# Mutations in a nanobody designed against SdhE

The target was the FAD assembly factor SdhE from Stenotrophomonas.

Target sequence: MDEQTLLKKLRWRCRRGMRELDQLFERYLDREWSTAPTEEREVFLFLLDCEDDKLWRWFMGYETCPHAHAIPLMEKIRALPV

Starting nanobody, numbered sequentially along the chain: QVQLQESGGGLVQAGGSLRLSCAASGRTLSDYVVAWFRQTPGKEREFVAAIIMSSGKELYADSVKGRLTISRGNAKNTVSLQMNVLKPDDTAVYYCAAEDLSVSGSELYWGQGTQVTVSS

Structure prediction before any mutation:
């Protein structure tokens, strides 16, 4: 699968229907994906497969994310300038 | 099921050091991520550091970079957290937690915790 086709699919997956979550994922895709190492890309794909209500609670800090390998990426995404 | 036991907590003066250890049993940690969290009363557990056991890759919260070091321990199936230049704000219960990365949908399994108290 070429990179352009992959990015289109990823952008579709970033559109969860919740504005704040969409913006978090799309900022990462726009700014970090192209230079991200393979292991970070795999963590991002893992996050895209998680349920929206859980993702929101984790990003907002209402609930501790039970996936320690994903927590640093979530912090990086949260810290990206709006 | 993996079982985790923390040790090395205690009372230490500000500026001092402690080394926490997490020993695992029941499962070999080779495909796990092992992490340290800390918790003060009334708050959610805060991520501190993690190590991906297969690669040795270390991950840190920004708040602890440069002072805390996670590593695979000298004994098999152990993980250590070296804590330097301790501050009163580091006072918390420290939990070891582990997640099997070879199992889809796996989540963290938690130890019982060890108290770290940093006095001024």
């Amino acid at each position: 699968m070429d990179e352009q086709t992959l990015l289109k699919k990823l952008r579709w997956r970033c559109r969860r229907g919740m504005r704040e979550l969409d913006q978090l994922f799309e900022r990462y895709l726009d700014r970090e994906w192209s230079t991200a190492p393979t292991e970070e890309r795999e963590v991002f794909l893992f996050l895209l497969d998680c349920e929206d209500d859980k993702l929101w609670r984790w990003f907002m800090g209402y609930e501790t994310c039970p996936h320690a390998h994903a927590i640093p990426l979530m912090e990086k995404i949260r810290a990206l300038p709006v | 099921q993996v079982q985790l036991q923390e040790s090395g907590g205690g009372l230490v003066q500000a500026g001092g050091s402690l080394r926490l250890s997490c020993a695992a049993s029941g499962r070999t940690l080779s495909d796990y991520v092992v992490a340290w969290f800390r918790q003060t009363p009334g708050k959610e557990r805060e991520f501190v550091a993690a190590i991906i056991m297969s690669s040795g890759k270390e991950l840190y919260a920004d708040s602890v970079k440069g002072r805390l070091t996670i590593s695979r321990g000298n004994a098999k199936n152990t993980v250590s957290l070296q804590m330097n230049v301790l501050k009163p704000d580091d006072t918390a219960v420290y939990y070891c937690a582990a997640e099997d990365l070879s199992v889809s949908g796996s989540e963290l399994y938690w130890g019982q915790g060890t108290q770290v108290t940093v006095s001024s």

All structures and effects were computed, not measured, with each outcome drawn from a comparison of predicted interfaces.

## The CDRs and the target's P66–P72 stretch

Candidate 1 introduced A35W/K57I/E107N into the nanobody. A35 in CDR1 had grazed target A68, K57 in CDR2 had grazed target E39, and E107 in CDR3 had rested on target P66. It ranked far lower than the starting design, and no reliable binding pose emerged. Tryptophan may have been too large for an alanine's space, but the three mutations could not be separated.

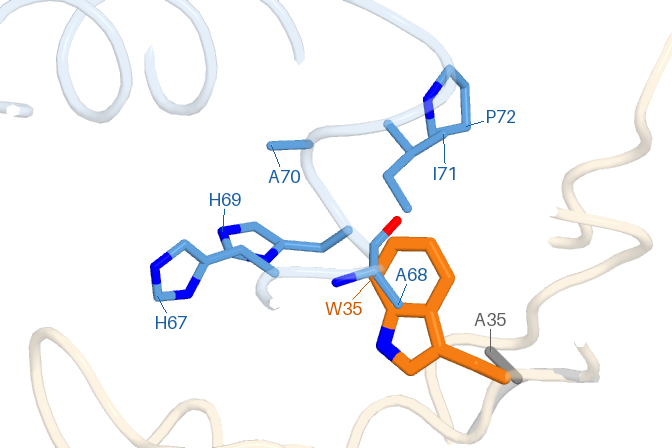
A35W overlaid on the parent pose near target H67 to P72, with the old side chain gray, the new one orange and target residues blue. These views use one predicted model apiece and draw its polar contacts as dashes; the text follows the consensus of the predictions, so the two can differ.

Candidate 2 carried L59F/E99K/L108F. In CDR2, L59 had packed against target P72. In CDR3, E99 had hydrogen-bonded to target H67, H69 and the A68 backbone, while L108 had lain against target P66 and A68, with a backbone hydrogen bond to P66. The predicted effect was strongly negative, leaving the complex uncertain. Replacing a hydrogen-bond acceptor with positively charged lysine was one plausible cause, and crowding by the two new rings another.

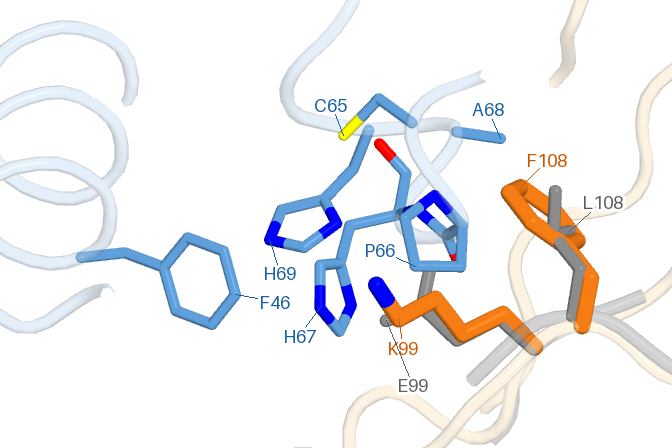
E99K and L108F overlaid on the parent pose near target F46 and C65 to H69.

In candidate 3, L59I/S106A altered the leucine on target P72 and a CDR3 serine that had made a backbone hydrogen bond with target H67. This pair ranked far lower and could not be placed with confidence. Both changes were chemically mild, and the contacts did not explain the drop.

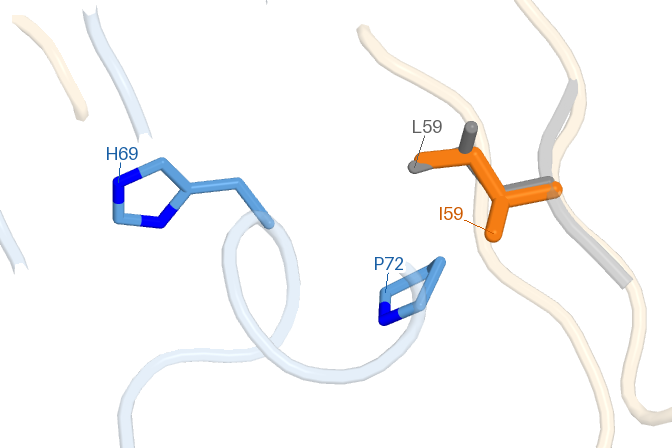
L59I overlaid on the parent pose near target H69 and P72.

Candidate 4, L101W, replaced the CDR3 leucine lying against target H69. Its predicted effect was strongly negative, and the pose became unreliable. The indole ring was probably too bulky for the space beside the histidine.

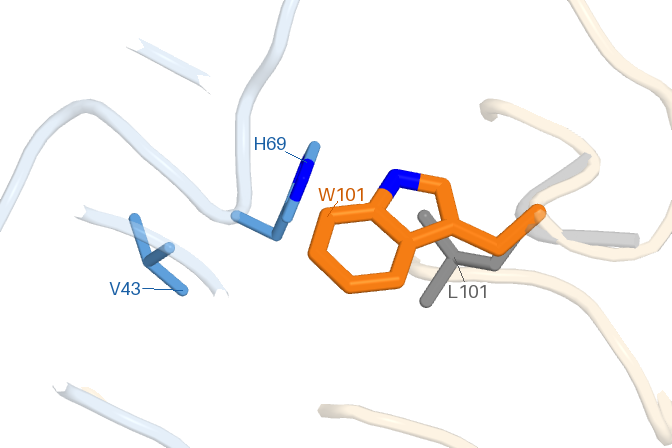
L101W overlaid on the parent pose near target V43 and H69.

Candidate 5 combined K57Q/E107K/L108V, changing the lysine near target E39 and the two CDR3 residues on target P66. It ranked higher and became the parent sequence. Q57 and K107 made no lasting contact, and V108 stayed on target P66 without the backbone hydrogen bond or the contact with target A68. Framework F37 now reached target P66, whereas F47 left target P72, E99 lost its bond to the target A68 backbone, and S106 lost its bond to target H67. The smaller valine may have let the proline settle against the framework, although no mutation could be credited individually.

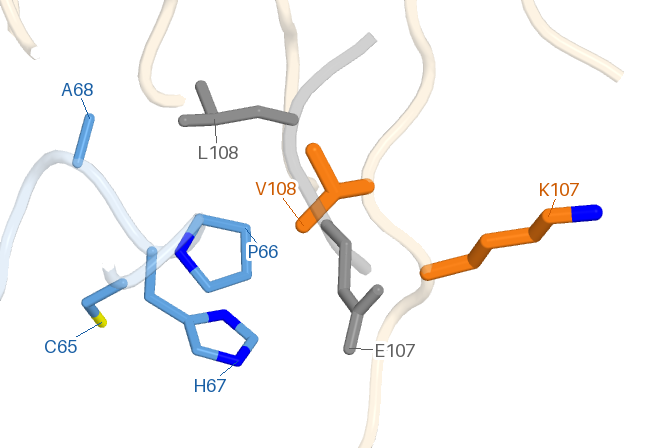
L108V and E107K near target C65, P66, H67 and A68.

## Around the target's histidines and P72

Candidate 6 introduced E99F into the new parent sequence, where the glutamate had both packed against and hydrogen-bonded to target H67. It ranked far lower, with no dependable pose. Phenylalanine could not replace that hydrogen bond, which likely mattered.

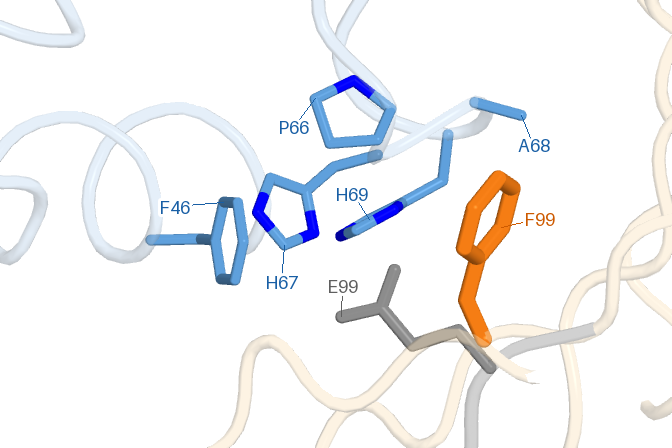
E99F overlaid on the parent pose near target F46 and P66 to H69.

Candidate 7, E99I, exchanged the same partner of target H67 for a smaller hydrophobic residue. The predicted effect was again strongly negative and the placement uncertain, suggesting that lost polar chemistry mattered beyond the bulk of a ring.

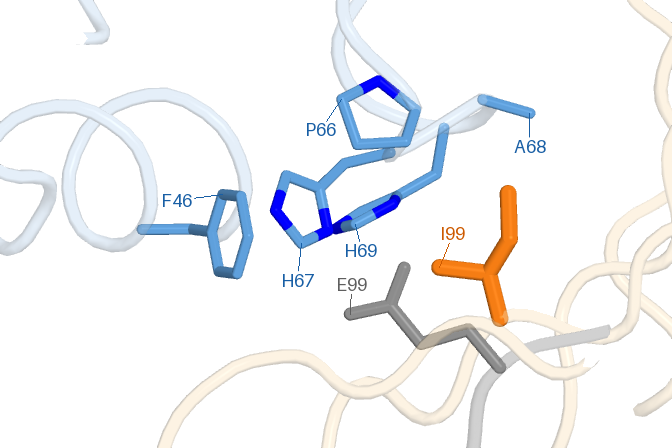
E99I overlaid on the parent pose near target F46 and P66 to H69.

Candidate 8, V33A/E99F, shortened a CDR1 valine that had leaned on target H69 and removed the glutamate at target H67. It ranked far below the parent sequence and yielded no trustworthy complex. E99F had done as much alone, so little could be learned about V33A.

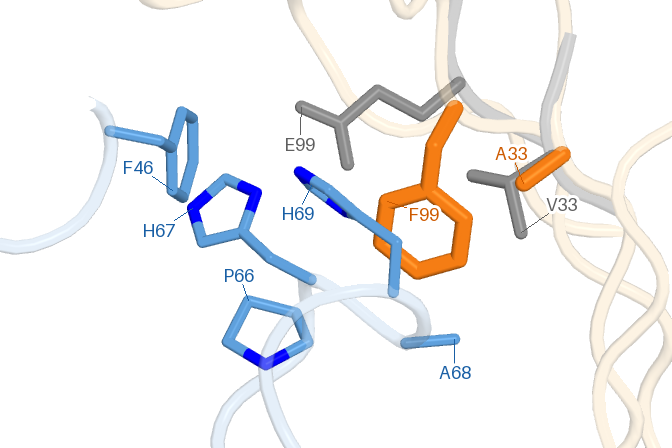
E99F and V33A overlaid on the parent pose near target F46 and P66 to H69.

In candidate 9, V33Y/V108W put aromatic residues in place of the valines touching target H69 and P66, respectively. A large negative effect was predicted, and the pose was unresolved. Either ring could have overfilled its site.

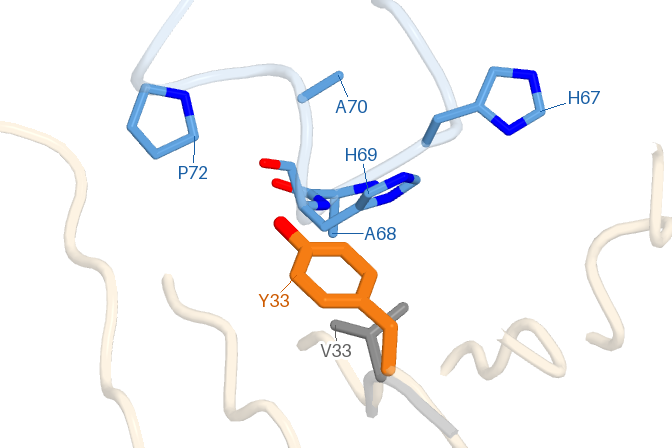
V33Y overlaid on the parent pose near target H67, A68, H69, A70 and P72.

Candidate 10 carried L59F/E99T, at the contacts with target P72 and H67. It ranked far lower, without a credible pose. Threonine is polar but uncharged and perhaps too short to reach the histidine, though the phenylalanine may also have contributed.

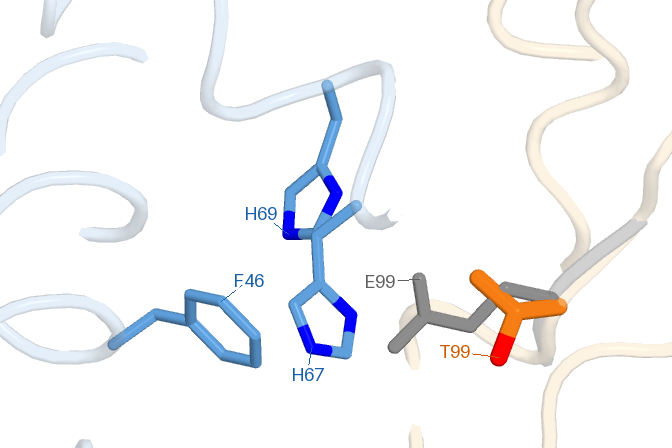
E99T overlaid on the parent pose near target F46, H67 and H69.

Candidate 11, V33I/I52S, altered two neighbours of target H69: V33 had packed against it, and I52 in CDR2 had only brushed it. The predicted effect was strongly negative, and the binding mode was left in doubt. Crowding at position 33 or lost hydrophobic cover at position 52 could have been responsible.

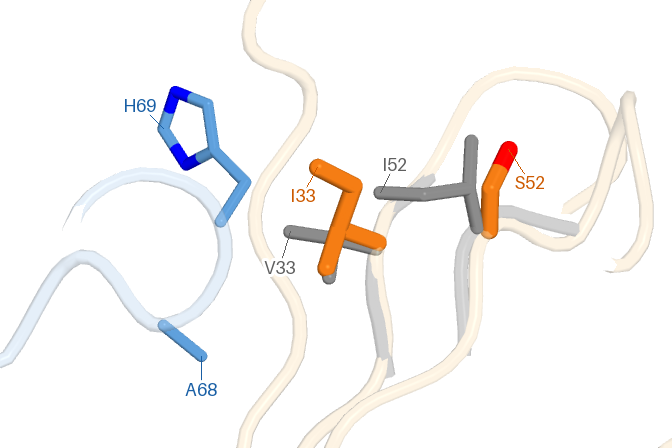
V33I and I52S overlaid on the parent pose near target A68 and H69.

Candidate 12 made the single mutation L59I, at the residue resting on target P72. The predicted effect was positive, and it became the parent sequence. I59 kept the contact, and its branch nearer the backbone may have fitted the proline ring better. The drop in candidate 3 therefore probably reflected S106A or the different sequence background.

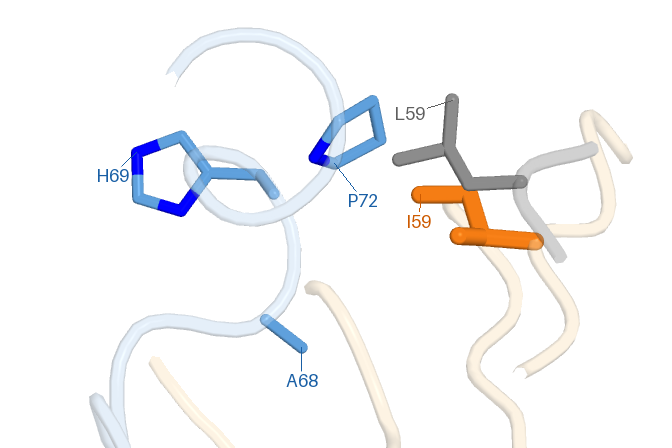
L59I near target A68, H69 and P72.

Candidate 13, V33G, removed a side chain that by then only skimmed target A68 and H69. It ranked far lower, and no pose was well supported. Such light contacts hardly explained the loss, but glycine may have loosened CDR1.

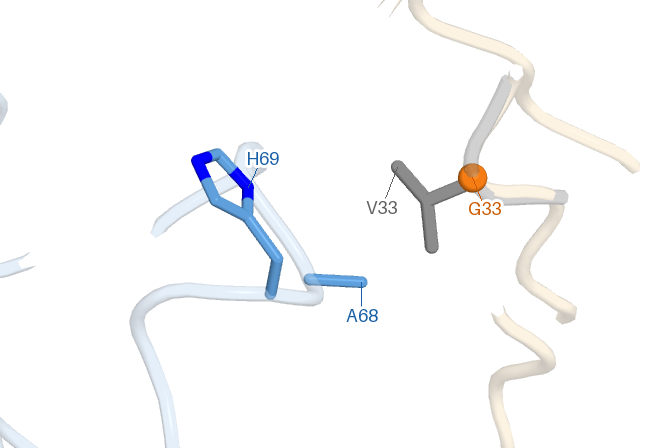
V33G overlaid on the parent pose near target A68 and H69.

## The edges and centre of the site

Candidate 14 combined A50L/I59T/S106F. A50 in CDR2 and S106 had made marginal contact with target A68 and H67, respectively, and I59 had packed against target P72. Its rank was essentially unchanged, so the parent sequence was retained. L50 packed against target A68, F106 spread over target F46, D49, C50 and H67, and F37 gained contacts with target A68 and I71, but T59 only grazed target P72. The added packing may have been offset by the thinner contact at the proline.

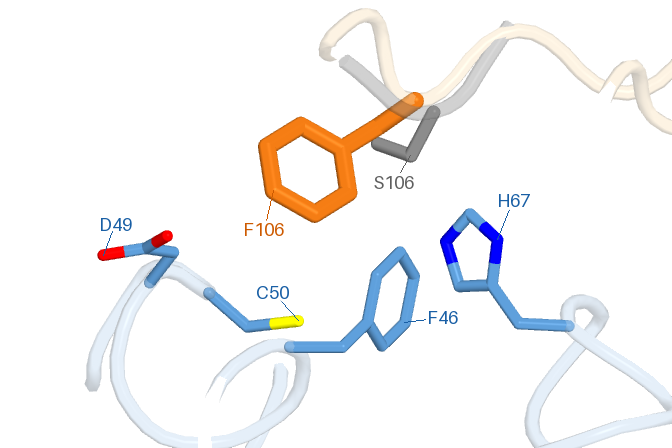
S106F near target F46, D49, C50 and H67.

Candidate 15 applied E99I to the parent sequence containing I59, where E99 had still hydrogen-bonded to target H67. The predicted effect was strongly negative. The nanobody adopted a different pose, with I99 against target H69 and P72, consistent with the glutamate having held it in register.

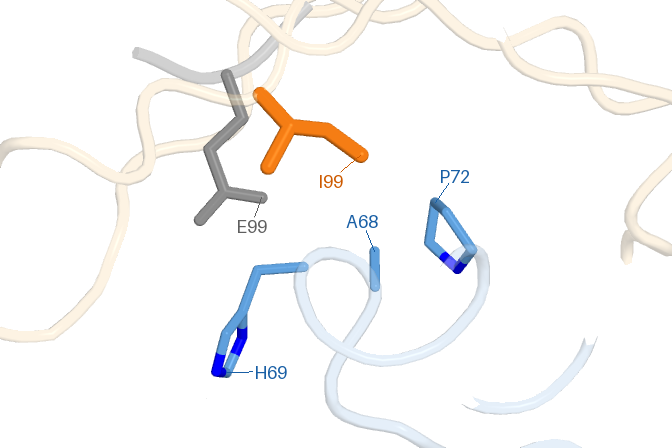
E99I near target A68, H69 and P72, with the parent nanobody laid onto the new pose.

Candidate 16 carried V33S/Q57K. V33 had lightly touched target A68 and H69, and Q57 had had no regular partner. This candidate ranked higher and was adopted as the parent sequence. S33 made no persistent contact, while the restored K57 formed a salt bridge with target E39. Either the charge pair or a small side chain that eased crowding without glycine's flexibility could have accounted for the gain.

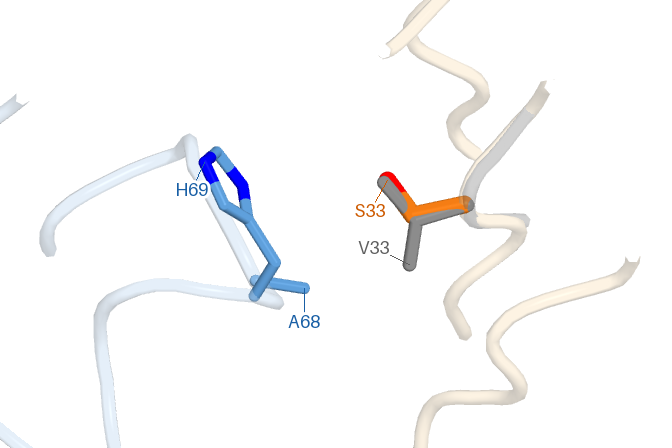
V33S near target A68 and H69.

Candidate 17, K57G, removed the lysine paired with target E39. The predicted effect was about neutral, and K57 was kept. G57 had no steady contact, so the salt bridge appeared dispensable, pointing indirectly to S33 as the source of the preceding gain.

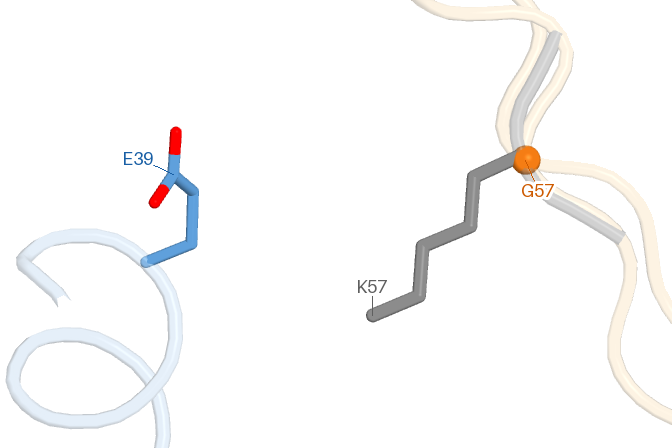
K57G near target E39.

Candidate 18, E99Q, converted the carboxylate hydrogen-bonded to target H67 into an amide. It ranked far lower and lacked a convincing pose. Glutamine has nearly the same shape and can still form hydrogen bonds, so the negative charge itself was probably important.

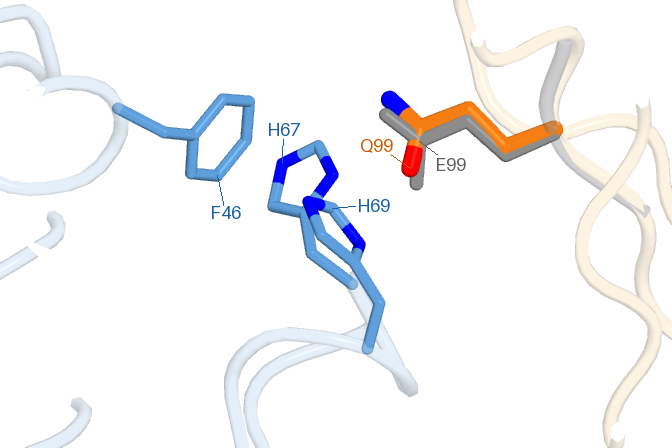
E99Q overlaid on the parent pose near target F46, H67 and H69.

Candidate 19, V108I, lengthened the side chain on target P66. It ranked about level with the parent sequence and was not carried forward. I108 touched both target P66 and H67, while the salt bridge between K57 and target E39 disappeared. The site seemed to accept an extra carbon without benefiting from it.

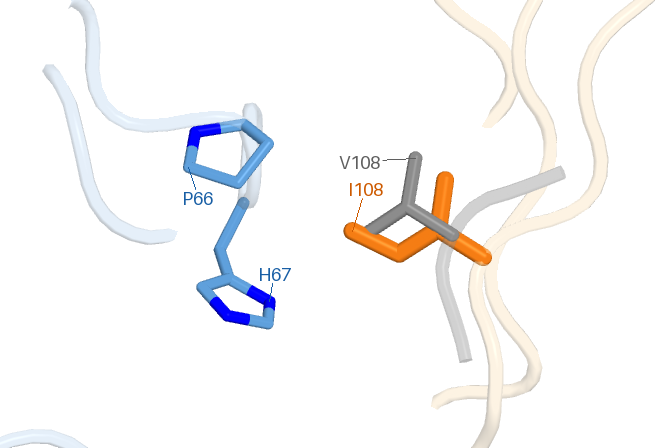
V108I near target P66 and H67.

## What the predictions favored

Candidate 16 was the best design overall. It ranked far higher than the start and had a confidently predicted interface. Its net mutations were V33S/L59I/E107K/L108V, position 57 having returned to lysine.

Final sequence: QVQLQESGGGLVQAGGSLRLSCAASGRTLSDYSVAWFRQTPGKEREFVAAIIMSSGKEIYADSVKGRLTISRGNAKNTVSLQMNVLKPDDTAVYYCAAEDLSVSGSKVYWGQGTQVTVSS

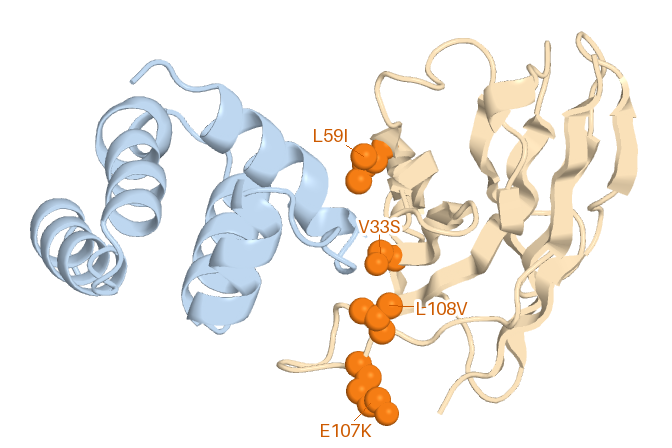
The final complex, with the target pale blue, the nanobody pale orange and side chains that differ from the start as orange spheres.

The predictions favored a binder that grips the target from T64 to P72, with a glutamate at position 99 hydrogen-bonded to target H67. Medium-sized aliphatic residues surrounded it: valine or isoleucine at 108 on target P66, L101 and I52 on target H69, and isoleucine in preference to leucine at 59 on target P72. The framework contributed F37 on target T64 and P66, F47 on target A68 and I71, and a backbone hydrogen bond from R45 to target T64, although these positions were never varied. Serine suited position 33, and the salt bridge from K57 to target E39 appeared optional.

The clearest changes to avoid were any tested replacement of E99, even glutamine, along with tryptophan at 101 and glycine at 33. Aromatic residues at 33, 35, 59 and 108 occurred only in combinations that ranked far lower, so the evidence against them was weaker. Phenylalanine at 106 was accommodated in one combination, but the broader contact brought no net predicted gain.